# Mutating a minibinder against an Agrococcus glutamine amidotransferase

The target is a glutamine amidotransferase from *Agrococcus*, or possibly one domain of it. Its binding site consists largely of loops, bordered by helical residues.

Target sequence: MRRILIVQSRPEDEVAAAELEAMVRFGRLDESRVQRVRLDREQPAIDLADVDAVLVGGGPANFSDDHRRPPEHAATVTWLRDLAARAIRDDLPYLGACLGLGALVHALGGRMVRGIAESVAPVELSLVGEDWLTDGLPRAFTAFGGHKEGIAEAPEGATTLAVSAACVHMVRVGQHVVGTQFHPELDADGLEQRIRVYRDHGYFSPAEVDDLVAAGRAAHVEHPQAILARFAERYGLQR

Starting minibinder, 66 residues: PTIEEFIEELIKEEPEIINPRNLRFTANDLSSDPDLTDEEIIELLQYAVPIDKEEYKRRAREFLRR

The two are predicted to dock like this:
Amino acid sequence: MRRILIVQSRPEDEVAAAELEAMVRFGRLDESRVQRVRLDREQPAIDLADVDAVLVGGGPANFSDDHRRPPEHAATVTWLRDLAARAIRDDLPYLGACLGLGALVHALGGRMVRGIAESVAPVELSLVGEDWLTDGLPRAFTAFGGHKEGIAEAPEGATTLAVSAACVHMVRVGQHVVGTQFHPELDADGLEQRIRVYRDHGYFSPAEVDDLVAAGRAAHVEHPQAILARFAERYGLQR
Amino acid sequence: PTIEEFIEELIKEEPEIINPRNLRFTANDLSSDPDLTDEEIIELLQYAVPIDKEEYKRRAREFLRR
């Protein structure tokens, strides 16, 4: 049976469950083909021979933590970089969000930069290239951000497709590998849950919770989920 | 004085900082990291501050000496 590999790095069970449900729902994925990996639980050896595509979610790990200190999530980032390197080498369909973008950047020899960051909030994106994933979308649209590291320029081997005022938000590698800094699986409900679960994790002041939730609902974030659906359709991942 | 206090003063004084949310977030995140020195935080925050990097660093160092 051909599998859809979904890799998650979120230790909170309720967030991991919501992330998986959102990916399945917005991607319209054939859930019967999903092989789920929770990297906070295990780092299994994966045989990619029967995998049609890899979806990588975000999480609290940072690739930029590795260079000066023992990172809490060292095994997670190493495993993810190695998976991304395999996907690039084989041009295996891969969509990595947030931490999953970091894995691509590091697999290409680039470095994520701590301090190129955006709070958990709506972020305005500008498309800066042509791509089938964004064909027909507005040249500017809103996505949901939230990251402590980013890149100002795509590394060698990657093409920039979208940016925010702060950083690169979408890249293409080869024909079938893509990364996003934004979270294509989030809608306003998902953002609210994420804000409430992470209120004391340093992404924003707890006093900002109601304002961030309201901003998320007012932003009408619709196009990022379509990107996930288009990826899933292209590679035969849908029900 | 703290880096977070400096950043609030900078937001107050600099009209070029029109979206302070990310700057506050970044300053708070870096300041909460026990492995980073003030000098390292100053260097990393330059990516979030829209003013001249050398002027920003000079002002940050001066503020922290108060």

Binder helix 2 lies along target residues 114–119 and reaches K148 and Y203, while helix 3 meets target V113, R114, I116 and R68. All structures and binding changes here come from computer prediction, not laboratory measurement. Each trial modifies the current lead, the best design so far, and mutated positions always belong to the binder.

## Trial 1: D33→S and E40→Y

With D33→S and E40→Y, the predicted binding outlook is strongly negative. Loop residue D33 forms a salt bridge with target R114, and helix 3 residue E40 forms one with target R68. Without these carboxylates, no reliable complex is predicted, although neither loss is isolated. The starting design remains the current lead.

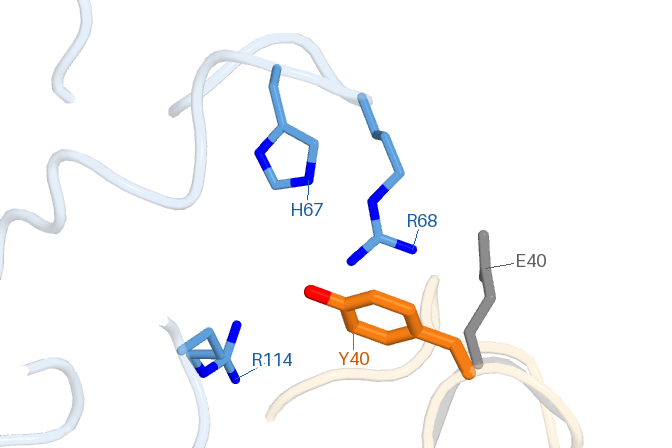
E40→Y, overlaid on the earlier pose near target H67, R68 and R114, with the old side chain gray, the new one orange and target residues blue. The close-ups each come from a single predicted structure, whose polar contacts are dashed; the description keeps to bonds found in a majority of the models.

## Trial 2: E40→N and Y47→K

Swapped into the current lead, E40→N and Y47→K severely impair predicted binding. Asparagine cannot maintain the salt bridge to target R68, and lysine puts a charge where the Y47 ring, on helix 3, rests against hydrophobic target V113 and I116. Either could explain why the placement becomes uncertain. Both are discarded.

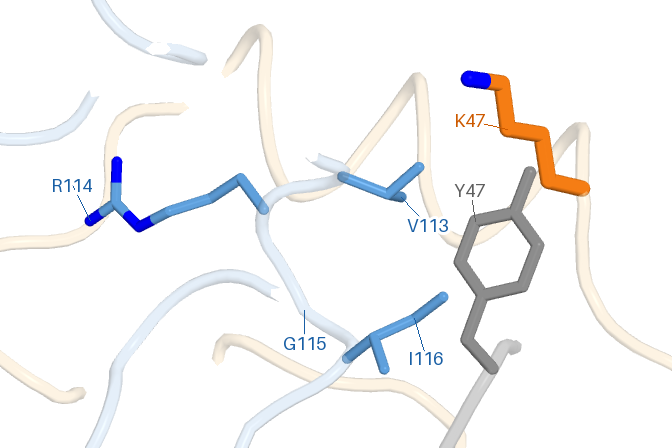
Y47→K, overlaid on the earlier pose beside target V113–I116.

## Trial 3: L36→S

The modelled grip of the L36→S variant on the target loosens. Loop residue L36 only grazes target R68 and R114, yet the variant has no dependable pose. Such marginal contacts hardly explain this; leucine may help shape the binder's loop. It is retained.

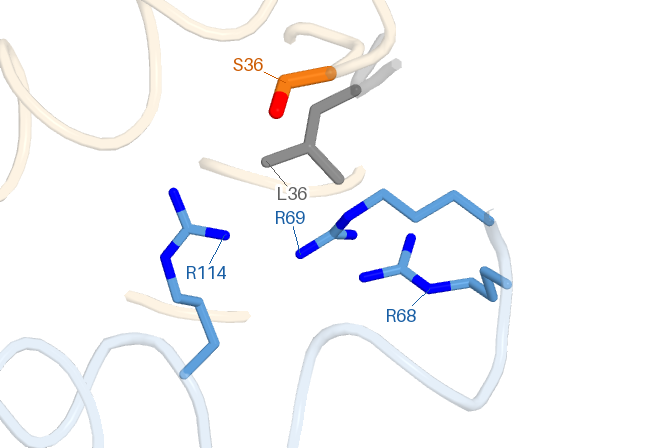
L36→S, overlaid on the earlier pose near target R68, R69 and R114.

## Trial 4: E40→R and Y47→H

In silico, E40→R with Y47→H should lower affinity sharply. Arginine brings a like charge toward target R68, while histidine offers target V113 and I116 a smaller, more polar ring. Both plausibly contribute to the unresolved docking, and neither is kept.

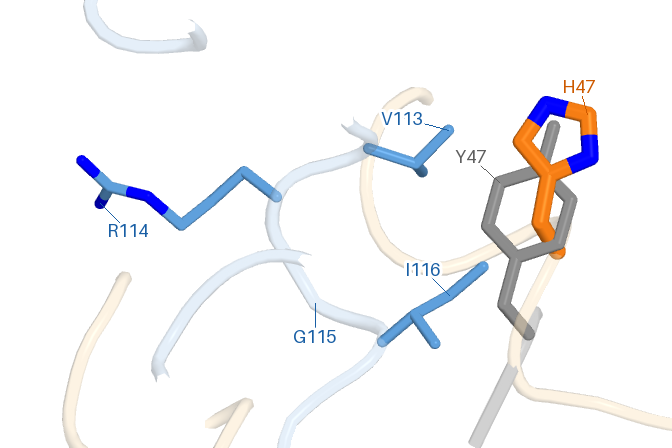
Y47→H beside target V113–I116.

## Trial 5: D29→S

The binder is next modified by D29→S, and its predicted affinity rises. On helix 2, aspartate forms salt bridges with target R114 and K148. Serine instead hydrogen-bonds to R114 and lies against K148 and target Y203. Binder N28 also gains packing and a backbone hydrogen bond with Y203, and Y47 reaches target G115. A small neutral residue may let the helix settle better, outweighing the lost charge pairing. This variant becomes the current lead.

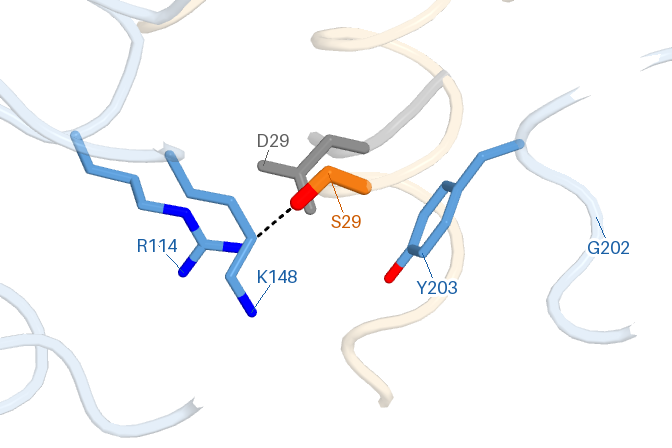
D29→S with target R114, K148, G202 and Y203.

## Trial 6: F25→Y, N28→F and L30→I

The model estimates that F25→Y, N28→F and L30→I together diminish binding. All lie on helix 2. Y25 gains a hydrogen bond to the backbone of target H147 but leaves K148. F28 trades the hydrogen bond with target Y203 for packing on G202, F204 and S205, and I30 scarcely reaches target R114, against which leucine sits. The binder's R21 also loses target L212, and D33 loses R114. The new contacts apparently fail to compensate, and the set is dropped.

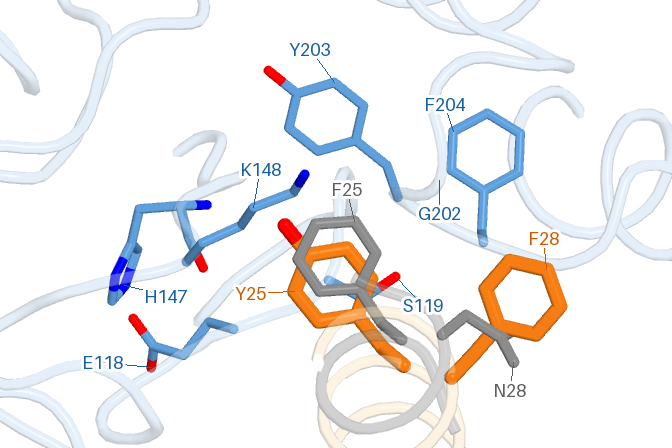
F25→Y and N28→F among target E118, S119, H147, K148 and G202–F204.

## Trial 7: E40→D and L44→Y

For E40→D with L44→Y, the computed outlook is strongly negative. E40 has no persistent target contact in the current lead, while L44, on helix 3, leans on target R114. The variant cannot be placed with confidence. Aspartate's poor helix propensity or tyrosine's bulk might be responsible, but the contacts do not decide it. The current lead stands.

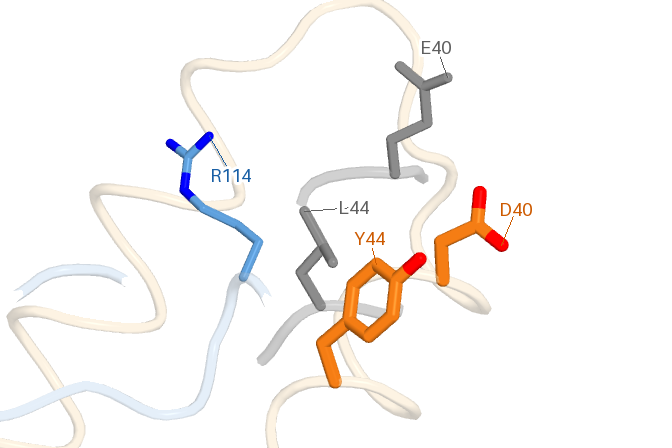
L44→Y and E40→D near target R114.

## Trial 8: T26→E and N28→L

Introduced into the current lead, T26→E and N28→L greatly weaken modelled binding. Glutamate brings length and charge to where T26, on helix 2, fits against target G115 and A117. Leucine lacks the amide with which N28 hydrogen-bonds to the backbone of target Y203. No convincing pose emerges, and both are set aside.

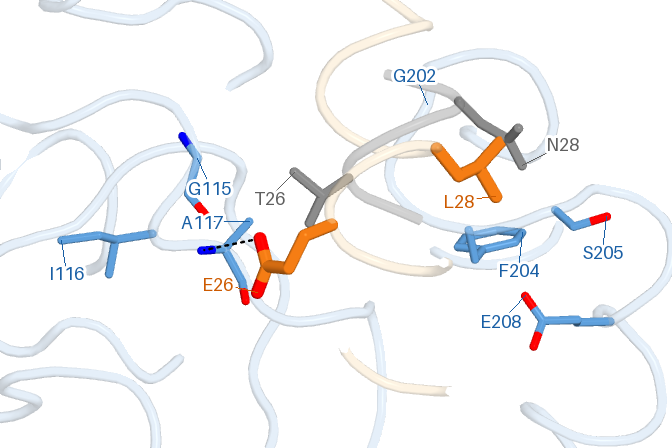
T26→E and N28→L near target G115–A117, G202, F204, S205 and E208.

## Trial 9: Y47→E

The predicted grip of the Y47→E variant loosens drastically. Tyrosine covers target V113, G115 and I116, whereas with glutamate no stable placement is found. This lone mutation suggests that the patch needs a broad, uncharged partner, consistent with the lysine and histidine variants. Y47 stays.

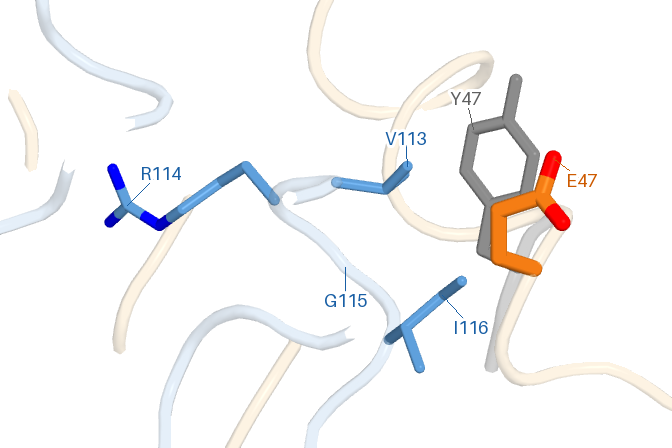
Y47→E, overlaid on the earlier pose beside target V113–I116.

## Trial 10: T26→D

In silico, T26→D should reduce affinity steeply. Threonine's contacts with target G115 and A117 give way to an uncertain pose. Neither residue offers a countercharge, so a carboxylate is probably costly to bury here, as it may also be for glutamate. T26 is preserved.

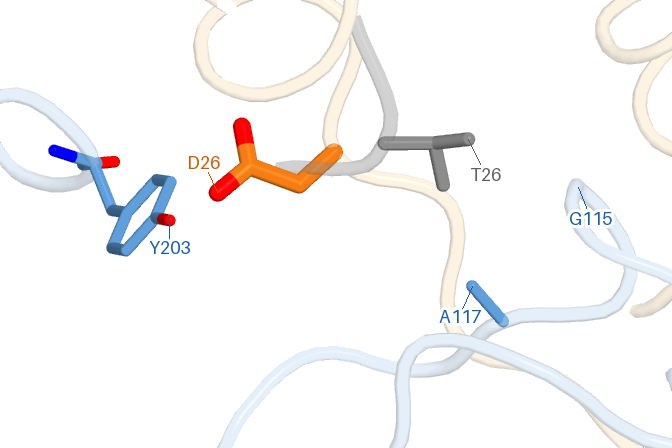
T26→D, overlaid on the earlier pose near target G115, A117 and Y203.

## Trial 11: E55→T and Y56→F

Through E55→T and Y56→F, the binder's predicted affinity rises. Both sit on helix 4 and make no lasting target contact before or after, so the interface does not explain the gain. An effect on the binder's own fold is possible. Both enter the current lead.

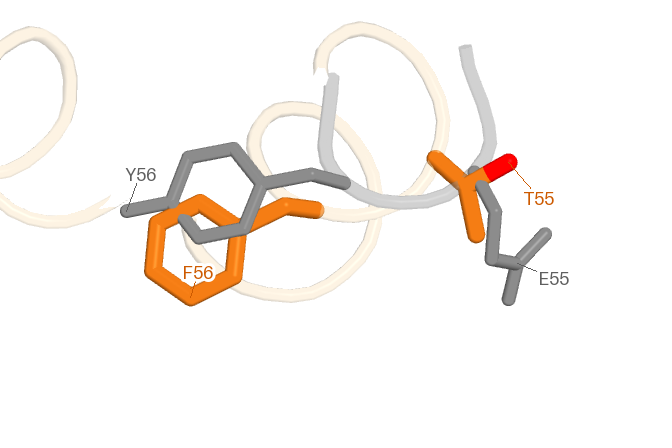
E55→T and Y56→F, with no target residue close enough to draw.

## Trial 12: L44→Y and Y47→F

The model estimates that L44→Y with Y47→F diminishes binding. Y44 lies on target R114, as leucine does. F47 keeps target V113 but loses G115 and I116, and binder F25 parts from target K148. The reduced coverage suggests that the Y47 hydroxyl helps seat its ring, though that mutation is not tested alone. Neither is adopted.

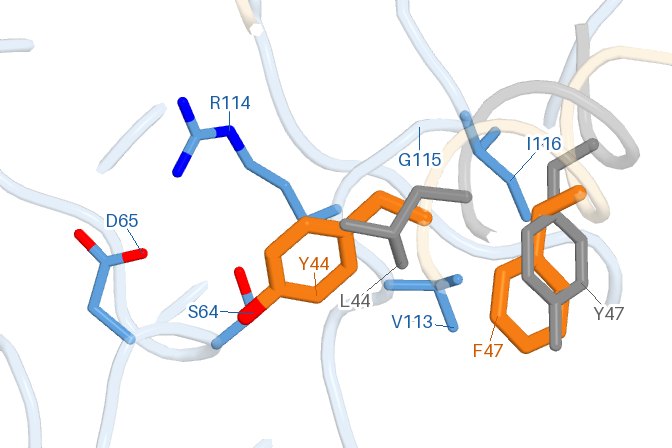
Y47→F and L44→Y with target S64, D65 and V113–I116.

## Trial 13: R24→K, S29→A and A48→T

With R24→K, S29→A and A48→T, the predicted outlook is positive. Position 24, on helix 2, only brushes target E208 with either side chain. A29 gives up serine's contacts with target R114 and K148 and nestles against Y203. On helix 3, A48 hardly reaches target G115, whereas T48 hydrogen-bonds to its backbone through both main chain and side chain.

These bonds and alanine's helix preference may outweigh the losses, which include binder T26's contact with G115 and the D33 salt bridge to R114. Credit cannot be divided, and all three are carried forward.

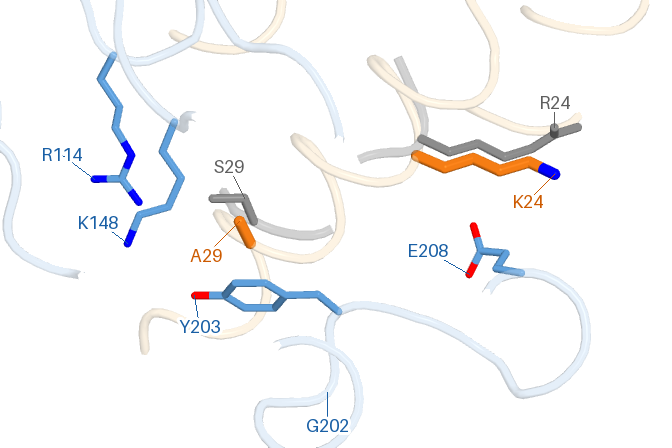
S29→A and R24→K near target R114, K148, G202, Y203 and E208.

## Trial 14: F25→L and T26→M

Placed in the current lead, F25→L and T26→M badly impair predicted binding. The F25 ring spans target E118, S119, K148, Y203 and F204, a space leucine probably underfills, while methionine may crowd target A117. The model no longer settles on a pose, and the pair is discarded.

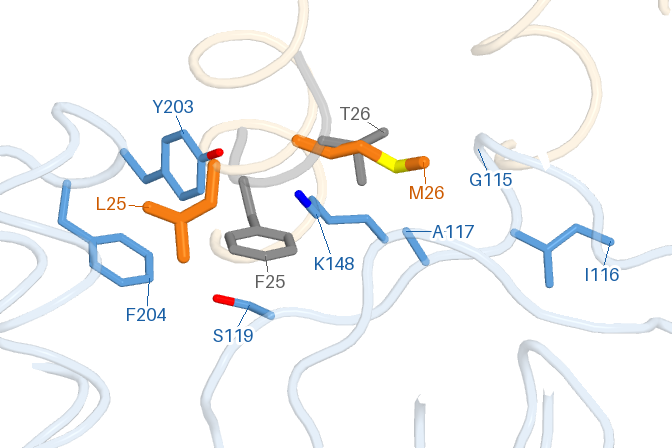
F25→L and T26→M, overlaid on the earlier pose near target G115–A117, S119, K148, Y203 and F204.

## Trial 15: E40→L and L44→Y

The computed grip of the variant carrying E40→L and L44→Y tightens. E40, which pairs with target R68 in the current lead, becomes a leucine with no regular target contact. Y44 maintains packing on target R114, and binder R21 gains a salt bridge to target D211. Because Y44 also appears in two weaker variants, its value may depend on its neighbours; helix-favouring L40 could support the ring one turn away. Both join the current lead.

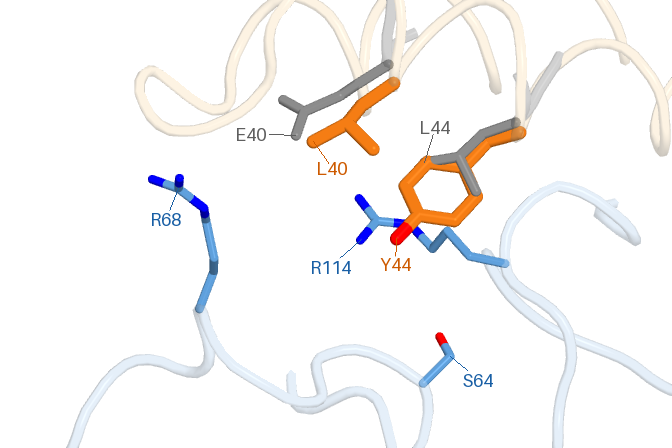
L44→Y and E40→L with target S64, R68 and R114.

## Trial 16: Y47→E and T48→A

In silico, Y47→E with T48→A should lower affinity dramatically. The pair removes the ring covering target V113, G115 and I116 and the hydroxyl bonded to G115, leaving no trustworthy pose. Y47→E alone is similarly damaging in trial 9, so the cost of T48→A is unknown. Neither is retained.

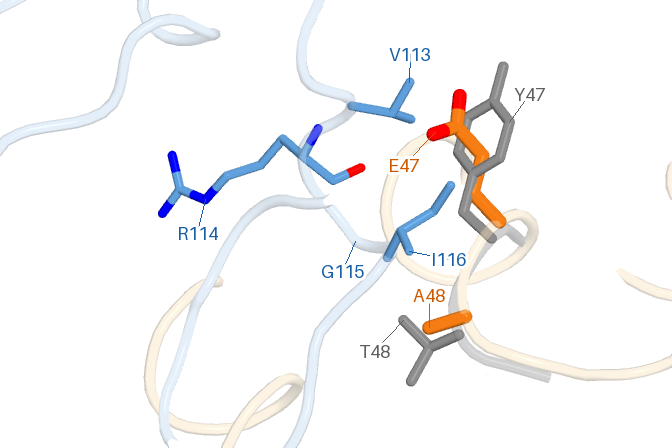
Y47→E and T48→A, overlaid on the earlier pose beside target V113–I116.

## Trial 17: A29→G

When the binder is modified by A29→G, its predicted affinity falls steeply. Glycine removes the methyl group touching target Y203 and makes helix 2 more flexible. Either effect could account for the lack of a well-defined complex. Alanine stays.

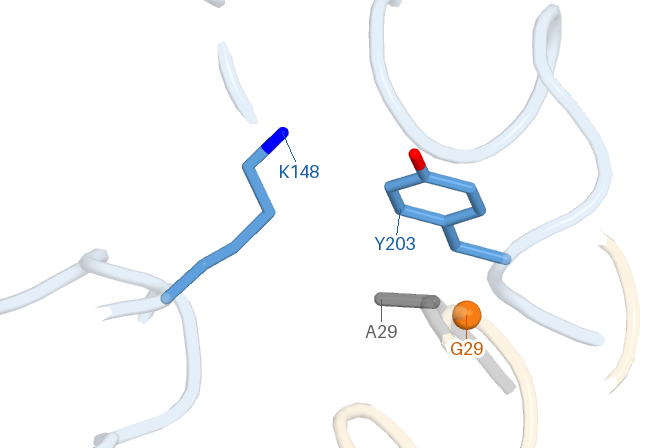
A29→G, overlaid on the earlier pose near target K148 and Y203.

## What the predictions favor

The best design, from trial 15, carries R24→K, D29→A, E40→L, L44→Y, A48→T, E55→T and Y56→F. It is predicted to bind far better than the start, with a confidently modelled interface.

Final sequence: PTIEEFIEELIKEEPEIINPRNLKFTANALSSDPDLTDELIIEYLQYTVPIDKETFKRRAREFLRR

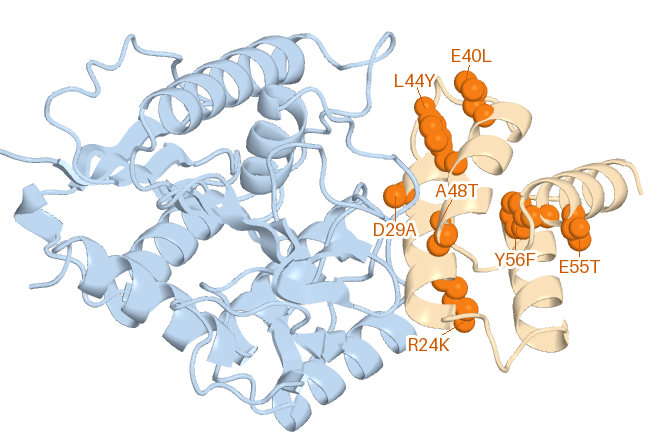
The final complex, with the target pale blue, the binder pale orange and side chains that differ from the start as orange spheres.

On helix 2, the predictions favor phenylalanine at 25 among target E118, S119, K148, Y198 and F204, and compact, uncharged threonine at 26 against target A117. Target Y203 is best met by a hydrogen-bonding asparagine at 28 and a small side chain, alanine or serine, at 29. Binder R21 and N22, never varied, engage target D211 and L212, and E118 and S119, respectively.

Along the target's V113–I116 loop, they favor tyrosine at 47, threonine at 48 to bond with the G115 backbone, and bulky side chains on R114: L30, and Y44 when accompanied by L40. Several of these preferences rest on combined mutations.

The predictions argue against charge at 47, acids at 26, glycine at 29 and serine at 36. Salt bridges from positions 29, 33 and 40 to the target's basic residues are absent from the best design, suggesting that close packing and hydrogen bonds to the target backbone matter more here than matching every charge.